# Substitutions in a nanobody against a peptidase S24/S26A/S26B/S26C domain-containing protein

Target, a peptidase S24/S26A/S26B/S26C domain-containing protein from Gammaproteobacteria: MDLNQALIRHPSATFILIAAGESMIDAGIHPGDKLIVDRSVEAVDGKIVIAALEGELTVKRLSRKANRVQLLPANPKFKSIDITEDSEMVIWGVVMNIIHTPS

Starting nanobody and first template, numbered sequentially: QVQLQESGGGLVQAGGSLRLSCAASGRTFSLNSMGWFRQAPGKEREFVATIDLLIGLTYYTDSVKGRFTISRDNAKNTVYLQMNSLKPDDTAVYYCAASSNTYRPLKSVSNAAYWGQGTQVTVSS

Modelled complex:
Amino acid sequence: MDLNQALIRHPSATFILIAAGESMIDAGIHPGDKLIVDRSVEAVDGKIVIAALEGELTVKRLSRKANRVQLLPANPKFKSIDITEDSEMVIWGVVMNIIHTPS
Amino acid sequence: QVQLQESGGGLVQAGGSLRLSCAASGRTFSLNSMGWFRQAPGKEREFVATIDLLIGLTYYTDSVKGRFTISRDNAKNTVYLQMNSLKPDDTAVYYCAASSNTYRPLKSVSNAAYWGQGTQVTVSS
């Protein structure tokens, strides 16, 4: 089995980003990790997503409960973000895999 | 490319309801939102409602809040606009739009990448 078959479900809808922050450390995402992101996967409650929020890229866990949408960090040093009708958010896709290169 | 096909327009009395549909075909995986705009005679095309295709977050222009509901069926690549309590002022050509913009949600004409041909909605008093 090659790595593409193991990790990529929808090649034409999948791309890779490099993580650059610490807001998701408790979810196992460290700066420098490669994130495999799939645009064809529905972003349901609990998924880790890539979002452009107010023009800034971020990696967060999506919380969608009742009528409340939030982007949650996995790091107690960071604040949750409420998404309202006034927010400017575009979801890029769902993080399917985290590739950490050991040092 | 993406093609959009609207349906469901027509003539309805004030206070009535209509449901518009917009089916997307082609390279639909590149889309992040779909929505509805409308254009009354002599006026600019204006935003009505949009839905994010990945999480289902919805946005509405103020004049339709509480009366119109946008929804999606991702399996069919289709969005719907349920229009209730229709008023003569809602009379317009309704256009389906779709966006692949990675930073701006589909709330303005300039953010749309694809357009349908439009469907007429006429609300009589």

All structures and binding outcomes here are computed predictions, not measurements.

## Round 1: arginine in place of Leu57

The binder's Leu57, in CDR2, grazes target Arg64, Ile83 and Met89. With arginine there, the predicted binding outlook is negative, and the template stands. No reliable pose emerges. A positive charge may sit poorly beside another arginine and two nonpolar side chains.

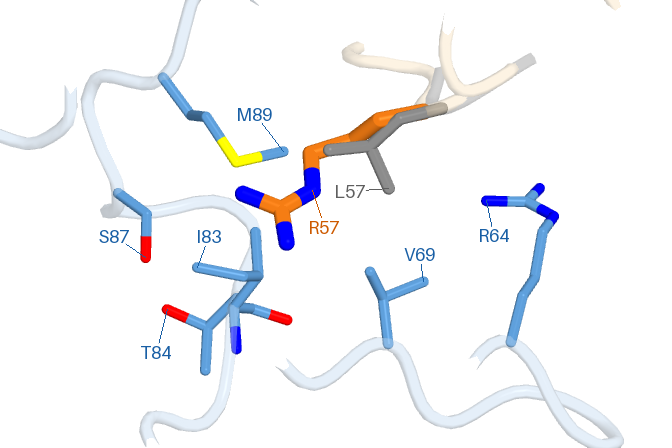
Arginine in place of Leu57, overlaid on the template's pose near target Arg64, Ile83 and Met89 (old side chain gray, new orange, target residues blue). Each close-up shows one of several predicted models, with close polar atoms joined by dashes; the text goes by what most predictions agree on, which may be fewer bonds.

## Round 2: serine in place of Tyr59, alanine in place of Pro105

The binder's Tyr59 (CDR2) rests against target Glu85, and its Pro105 (CDR3) against target Glu88. With both substitutions installed, the nanobody is expected to prove an inferior binder, so neither is kept. The model cannot place it with confidence. Both smaller residues offer less packing surface, but their effects cannot be separated.

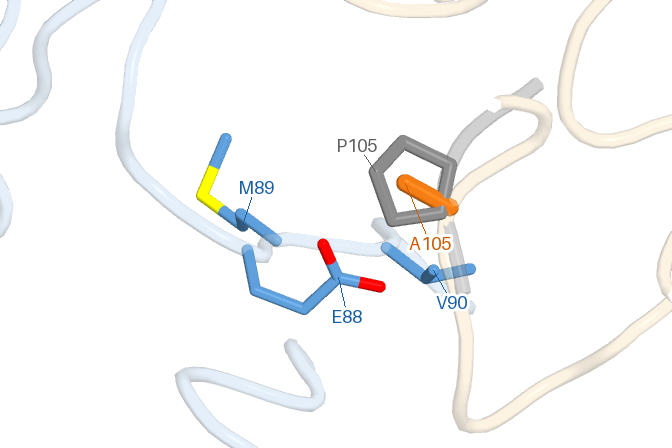
Alanine in place of Pro105, with target Glu88, Met89 and Val90.

## Round 3: tyrosine in place of Gly56, leucine in place of Tyr59

In the binder's CDR2, Gly56 brushes target Arg64 and Tyr59 leans on target Glu85. The variant's predicted grip is looser than before, and it is set aside. Its pose is uncertain. A bulky ring may crowd the glycine's position, or leucine may be a poor stand-in for tyrosine.

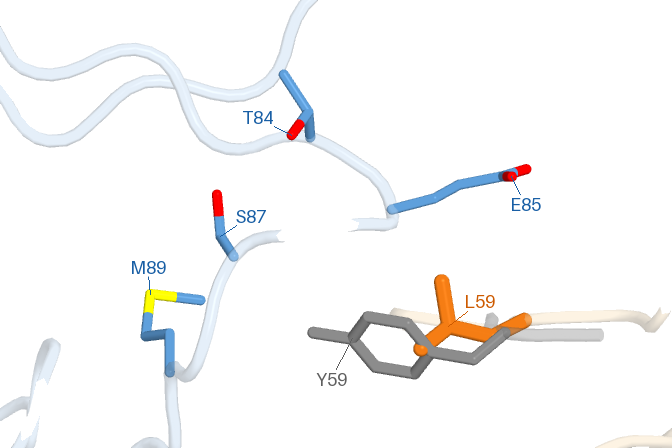
Leucine in place of Tyr59, with target Glu85, Ser87 and Met89.

## Round 4: valine in place of Ile55, aspartate in place of Tyr103

The binder's Ile55 (CDR2) packs against target Ala43, Leu62 and Ile91 and hydrogen-bonds through its backbone to target Arg64. Its Tyr103 (CDR3) covers target Ala52, Gly55, Leu57 and Trp92.

Following these substitutions, the modelled complex shows impaired binding, and the template stays. No dependable pose is found. A carboxylate on so nonpolar a patch is plausibly costly, though valine may contribute.

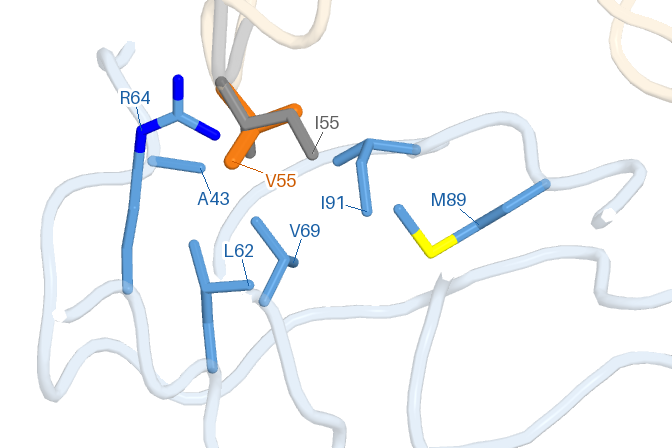
Valine in place of Ile55, with target Ala43, Leu62, Arg64 and Ile91.

## Round 5: tyrosine in place of Thr102

The binder's Thr102, in CDR3, lies against target Trp92 and makes a backbone hydrogen bond to it. In the modelled complex, the tyrosine variant binds more favorably than the template and replaces it.

Tyr102 keeps both interactions and also reaches target Arg39, packing against it and forming a hydrogen bond. Here that extra reach apparently outweighs the loss of binder Ser30's backbone bond to the same arginine.

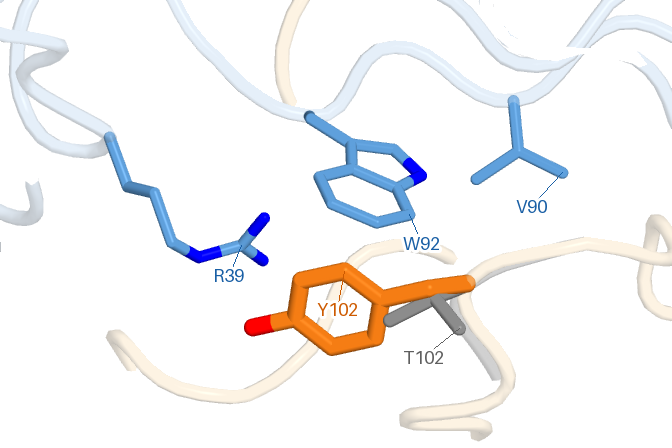
Tyrosine in place of Thr102, with target Arg39, Val90 and Trp92.

## Round 6: threonine in place of Ser100

The binder's Ser100, in CDR3, has no persistent contact with the target. Threonine here is predicted to be strongly affinity-reducing and is dropped. The pose becomes uncertain, and contacts do not explain why. The branched side chain might disturb the loop's shape.

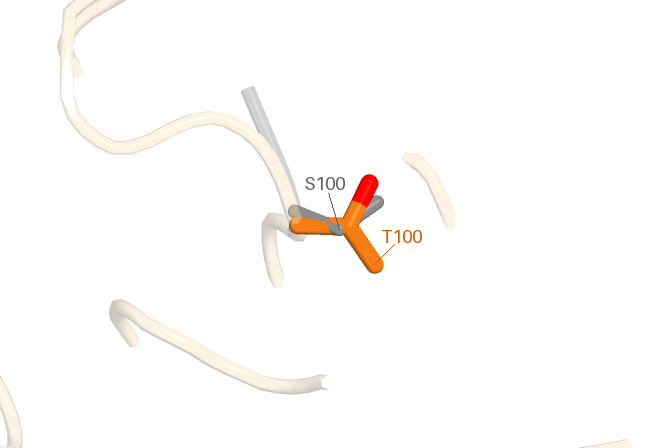
Threonine in place of Ser100, overlaid on the template's pose, with no target residue close enough to draw.

## Round 7: isoleucine in place of Phe29

The binder's Phe29, in CDR1, rests on target Ser12, and its backbone hydrogen-bonds to target Arg39. The computed binding outlook for isoleucine is positive, and it joins the template.

Ile29 retains the bond and now nestles against target Ala13, Arg39 and Ser40. A compact, branched side chain seems to fit between these loops better than a flat ring.

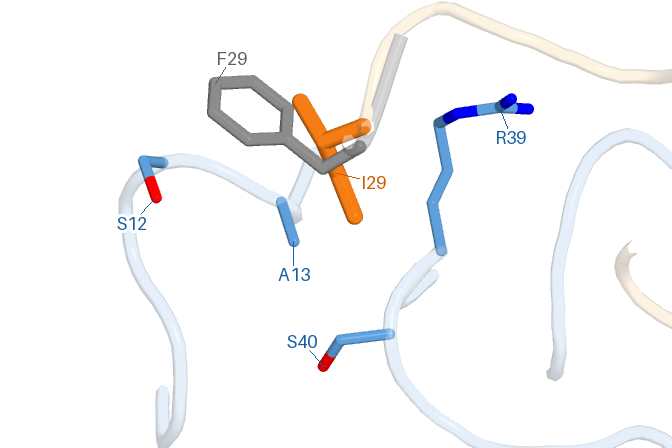
Isoleucine in place of Phe29, with target Ser12, Ala13, Arg39 and Ser40.

## Round 8: glutamine in place of Leu54, proline in place of Tyr102

The binder's Leu54 (CDR2) packs against target Arg39 and Ile91 and shares a main-chain hydrogen bond with target Ala43. Its Tyr102 engages target Arg39 and Trp92. With both replaced, the nanobody is expected to be a far inferior binder, and the template is retained.

Gln54 holds only target Ile91, Pro102 holds only target Trp92, and binder Tyr103 leaves target Gly55. Losing the Ala43 bond and both residues' hold on Arg39 probably matters, but neither substitution can be singled out.

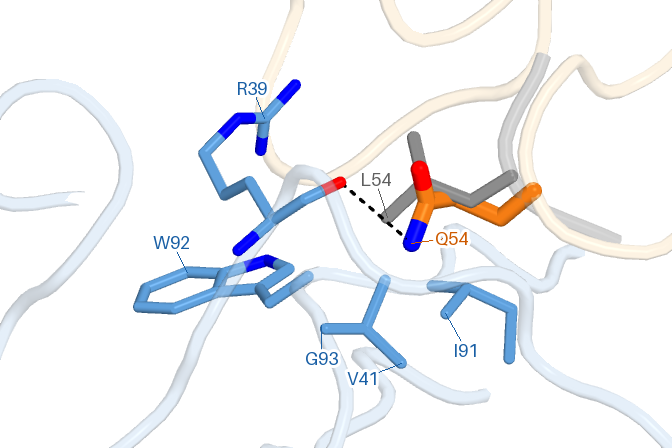
Glutamine in place of Leu54, with target Arg39, Val41 and Ile91.

## Round 9: proline in place of Leu57, glutamate in place of Tyr102

The binder's Leu57 skims target Val69, Ile83 and Met89, while its Tyr102 spans target Arg39 and Trp92. This variant's modelled grip is much looser than before, and it is discarded. It has no trustworthy pose. Proline may distort CDR2, or glutamate may be too polar beside the tryptophan.

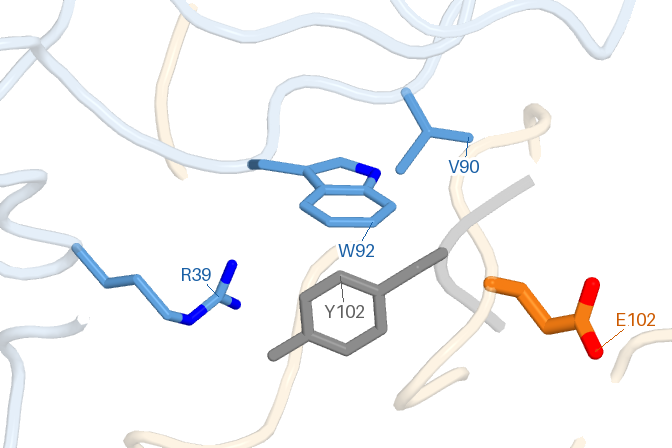
Glutamate in place of Tyr102, overlaid on the template's pose near target Arg39, Val90 and Trp92.

## Round 10: valine in place of Ile55, arginine in place of Tyr103

The binder's Ile55 contacts target Ala43, Leu62, Arg64 and Ile91, and its Tyr103 covers target Ala52, Gly55 and Trp92. After the substitutions, the complex shows impaired predicted binding, so the template is unchanged.

Val55 preserves isoleucine's contacts. Arg103 hydrogen-bonds to the backbone of target Gly55 and lies on target Leu57, but gives up Ala52 and Trp92. This points toward position 103 without clearing valine.

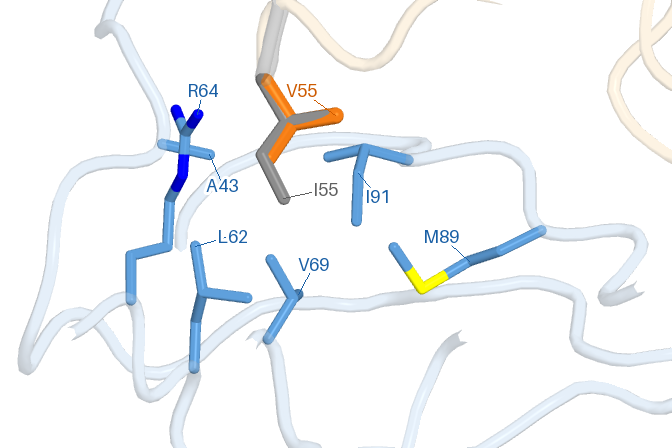
Valine in place of Ile55, with target Ala43, Leu62, Arg64 and Ile91.

## Round 11: leucine in place of Tyr103

The binder's Tyr103 still lies across target Ala52, Gly55 and Trp92. In the model, the leucine variant binds far less favorably than the template and is not kept. It cannot be placed reliably. With the neighboring residues as they stand, leucine may be unable to cover the same surface.

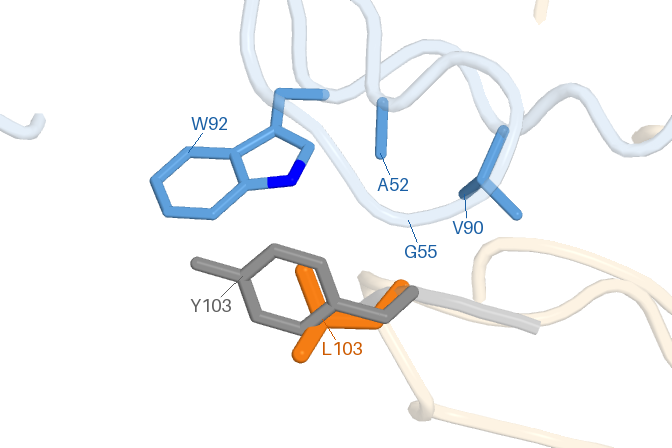
Leucine in place of Tyr103, with target Ala52, Gly55 and Trp92.

## Round 12: isoleucine in place of Asp52

The binder's Asp52, in CDR2, only just reaches target Val90 and Ile91. Isoleucine is predicted to be affinity-enhancing and enters the template.

Ile52 makes only light contact with target Met89, Val90 and Ile91, but its neighbors shift. Binder Leu57 settles on target Met89, and binder Tyr59 hydrogen-bonds to the backbone of target Ser87 and Met89. Binder Tyr103 loses target Ala52, and binder Lys107 loses its bond to target Glu85's backbone. Removing a charge beside this hydrophobic strand probably lets CDR2 seat better.

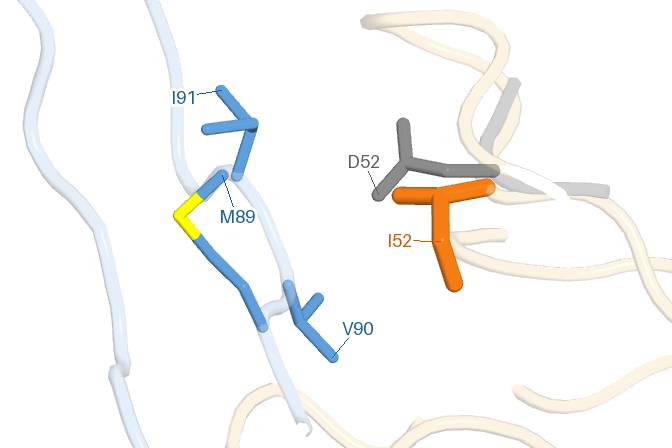
Isoleucine in place of Asp52, with target Met89, Val90 and Ile91.

## Round 13: proline in place of Tyr102, leucine in place of Tyr103

The binder's Tyr102 packs against target Arg39 and Trp92, with a backbone bond to the latter. Its Tyr103 rests on target Gly55 and Trp92. The pair's predicted binding outlook is positive, and both are carried forward.

Pro102 merely grazes target Ala52, Leu57, Val90 and Trp92. Leu103 sits on target Gly55 and Leu57, and binder Arg104 gains packing against target Glu54 and Gly55. Each substitution appeared earlier in an unfavorable variant, so context matters. Proline may reshape CDR3 to suit leucine, and binder Ile52, absent then, may also help.

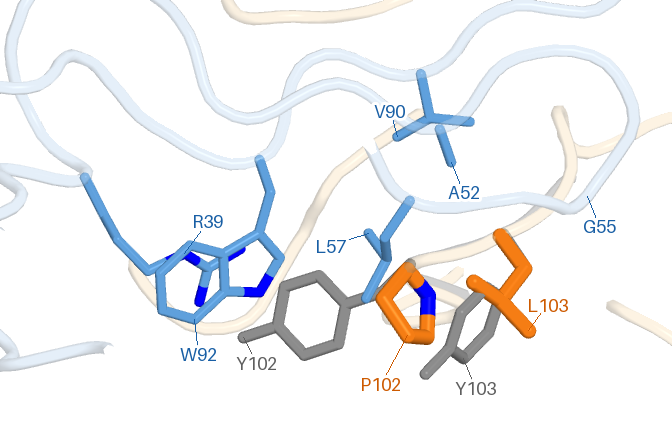
Proline in place of Tyr102 and leucine in place of Tyr103, with target Arg39, Gly55, Leu57 and Trp92.

## Round 14: proline in place of Ile52

The binder's Ile52 now packs against target Val90. With proline installed, the nanobody is predicted to be a much poorer binder, so isoleucine stays.

Pro52 still meets target Val90, and binder Leu103 gains target Ala52. However, binder Ile29 loses its packing on target Arg39, and binder Arg104 its packing on target Gly55. Proline's constrained backbone may shift the loops, suggesting that nonpolar character alone is not enough here.

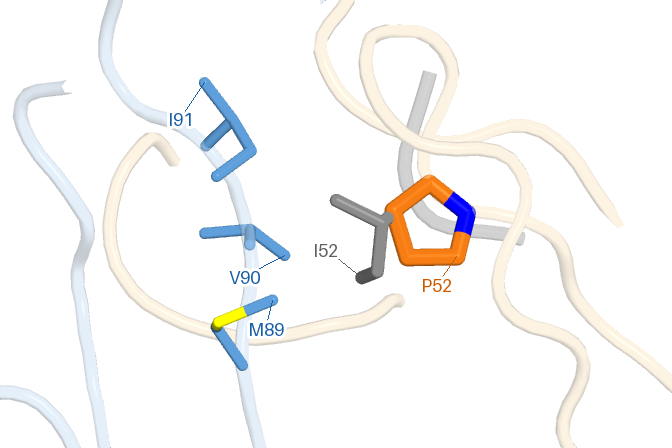
Proline in place of Ile52, with target Met89, Val90 and Ile91.

## Round 15: proline in place of Ile52, arginine in place of Leu54

The binder's Ile52 rests on target Val90, and its Leu54 on target Arg39 and Ile91, with a main-chain bond to target Ala43. The variant's computed grip is far looser than before, and the template holds.

Pro52 only brushes target Met89. Arg54 keeps leucine's contacts and bonds to target Arg39's backbone, but brings two positive charges together. Binder Ile55 loses its bond to target Arg64, and binder Arg104 its packing on target Glu54. Proline alone is already very unfavorable, so arginine's share is unclear.

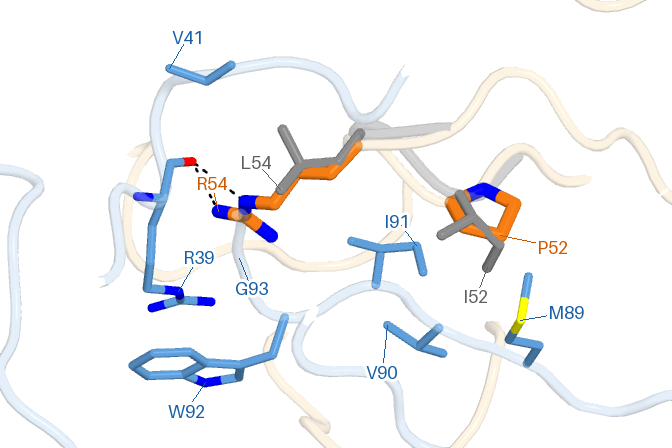
Proline in place of Ile52 and arginine in place of Leu54, with target Arg39, Met89, Val90 and Ile91.

## Round 16: serine in place of Pro105

The binder's Pro105 packs against target Glu88 and Val90. Following the substitution, the modelled complex shows impaired binding, and proline remains.

Ser105 hydrogen-bonds to target Glu88 through side chain and backbone but leaves Val90. Binder Ile52 moves from target Val90 to Ile91, binder Leu57 gains target Val69, and binder Tyr59 trades its bonds to the target backbone for packing on Glu85. The new bonds apparently cannot make up for proline's packing and rigidity.

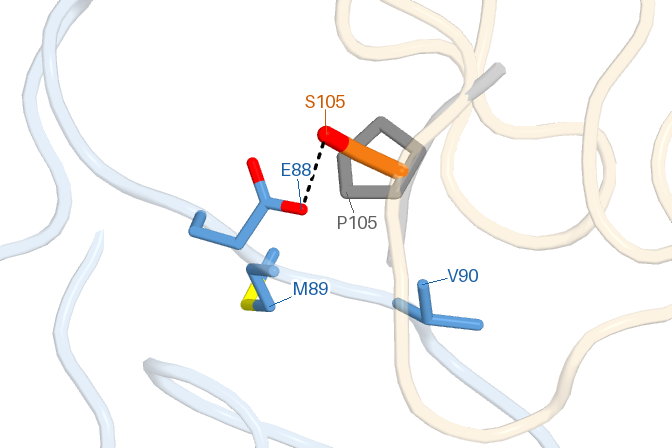
Serine in place of Pro105, with target Glu88, Met89 and Val90.

## Round 17: glutamate in place of Tyr59

The binder's Tyr59 hydrogen-bonds to the backbone of target Ser87 and Met89. In the model, the glutamate variant binds far less favorably than the template and is rejected. No credible pose results. Like the serine and leucine tried earlier, glutamate lacks tyrosine's ring and reach, and it also adds negative charge near target Glu85 and Glu88.

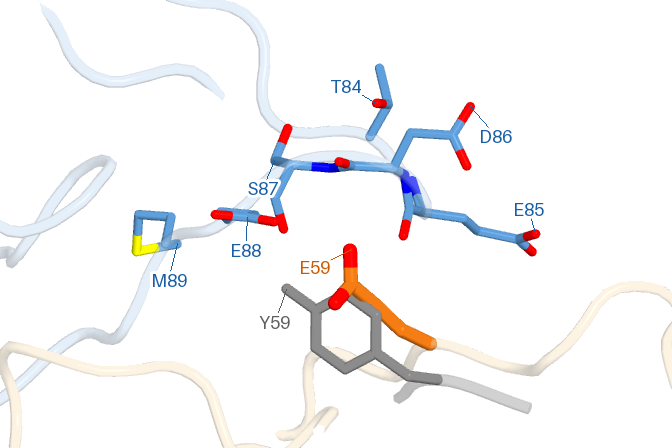
Glutamate in place of Tyr59, with target Glu85, Ser87, Glu88 and Met89.

## Round 18: aspartate in place of Asn32

The binder's Asn32, in CDR1, hydrogen-bonds to target Arg39 and packs against target Val90. Aspartate is predicted to be affinity-reducing and is not adopted.

Asp32 keeps target Val90 and forms a salt bridge with target Arg39. Binder Leu57, Tyr59 and Pro102 gain packing on target Val69, Glu85 and Val90, respectively. Yet binder Arg104 lets go of target Glu54, and Tyr59 loses its bond to target Ser87. These losses, perhaps with the cost of burying a charge, seem to outweigh the salt bridge.

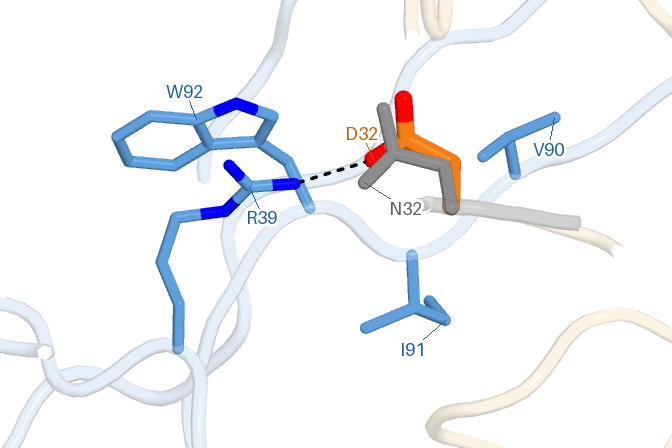
Aspartate in place of Asn32, with target Arg39, Val90 and Trp92.

## The final design

The best design is the template from round 13: QVQLQESGGGLVQAGGSLRLSCAASGRTISLNSMGWFRQAPGKEREFVATIILLIGLTYYTDSVKGRFTISRDNAKNTVYLQMNSLKPDDTAVYYCAASSNPLRPLKSVSNAAYWGQGTQVTVSS

It differs from the start by Ile29, Ile52, Pro102 and Leu103. Its predicted binding is far better, and its interface is modelled with confidence.

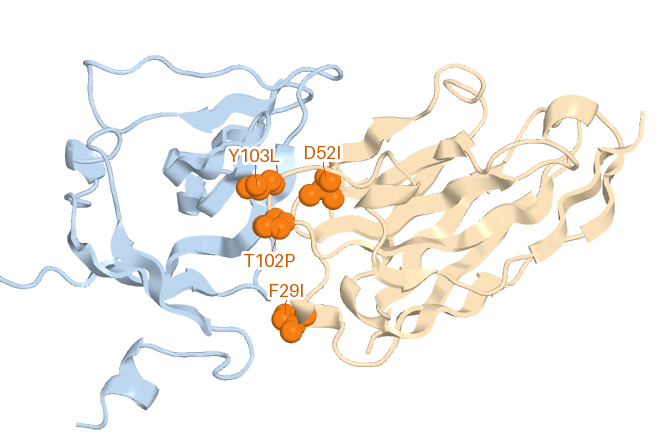
The final complex, with the target pale blue, the binder pale orange and the side chains that differ from the start as orange spheres.

## What this target wants from a binder

The predictions favor nonpolar side chains along the target's Met89–Ile91 strand: binder Leu57 on Met89, Ile52 and Pro105 on Val90, and Leu54 and Ile55 on Ile91. Binder Ile29 fits beside target Ala13, Arg39 and Ser40. Binder Leu103 covers target Gly55 and Leu57, but is favored only in the design that also carries Pro102 and Ile52.

Polar contacts surround this core. Binder Tyr59 bonds to the backbone of target Ser87 and Met89, and neutral Asn32 to target Arg39. Backbone bonds tie binder positions 29, 54 and 55 to target Arg39, Ala43 and Arg64, respectively. Binder Arg72 pairs with target Glu42, and binder Arg104 and Lys107 with target Glu88, though no round tests these salt bridges directly.

In the binder, the predictions disfavor negative charge at 32, 52 and 59, arginine at 57, proline at 52, threonine at 100 and serine at 105. Charge at 54, 102 or 103 is also suspect, but is tried only in paired substitutions. A new hydrogen bond or salt bridge appears to be a poor trade when it unsettles the neighboring loops.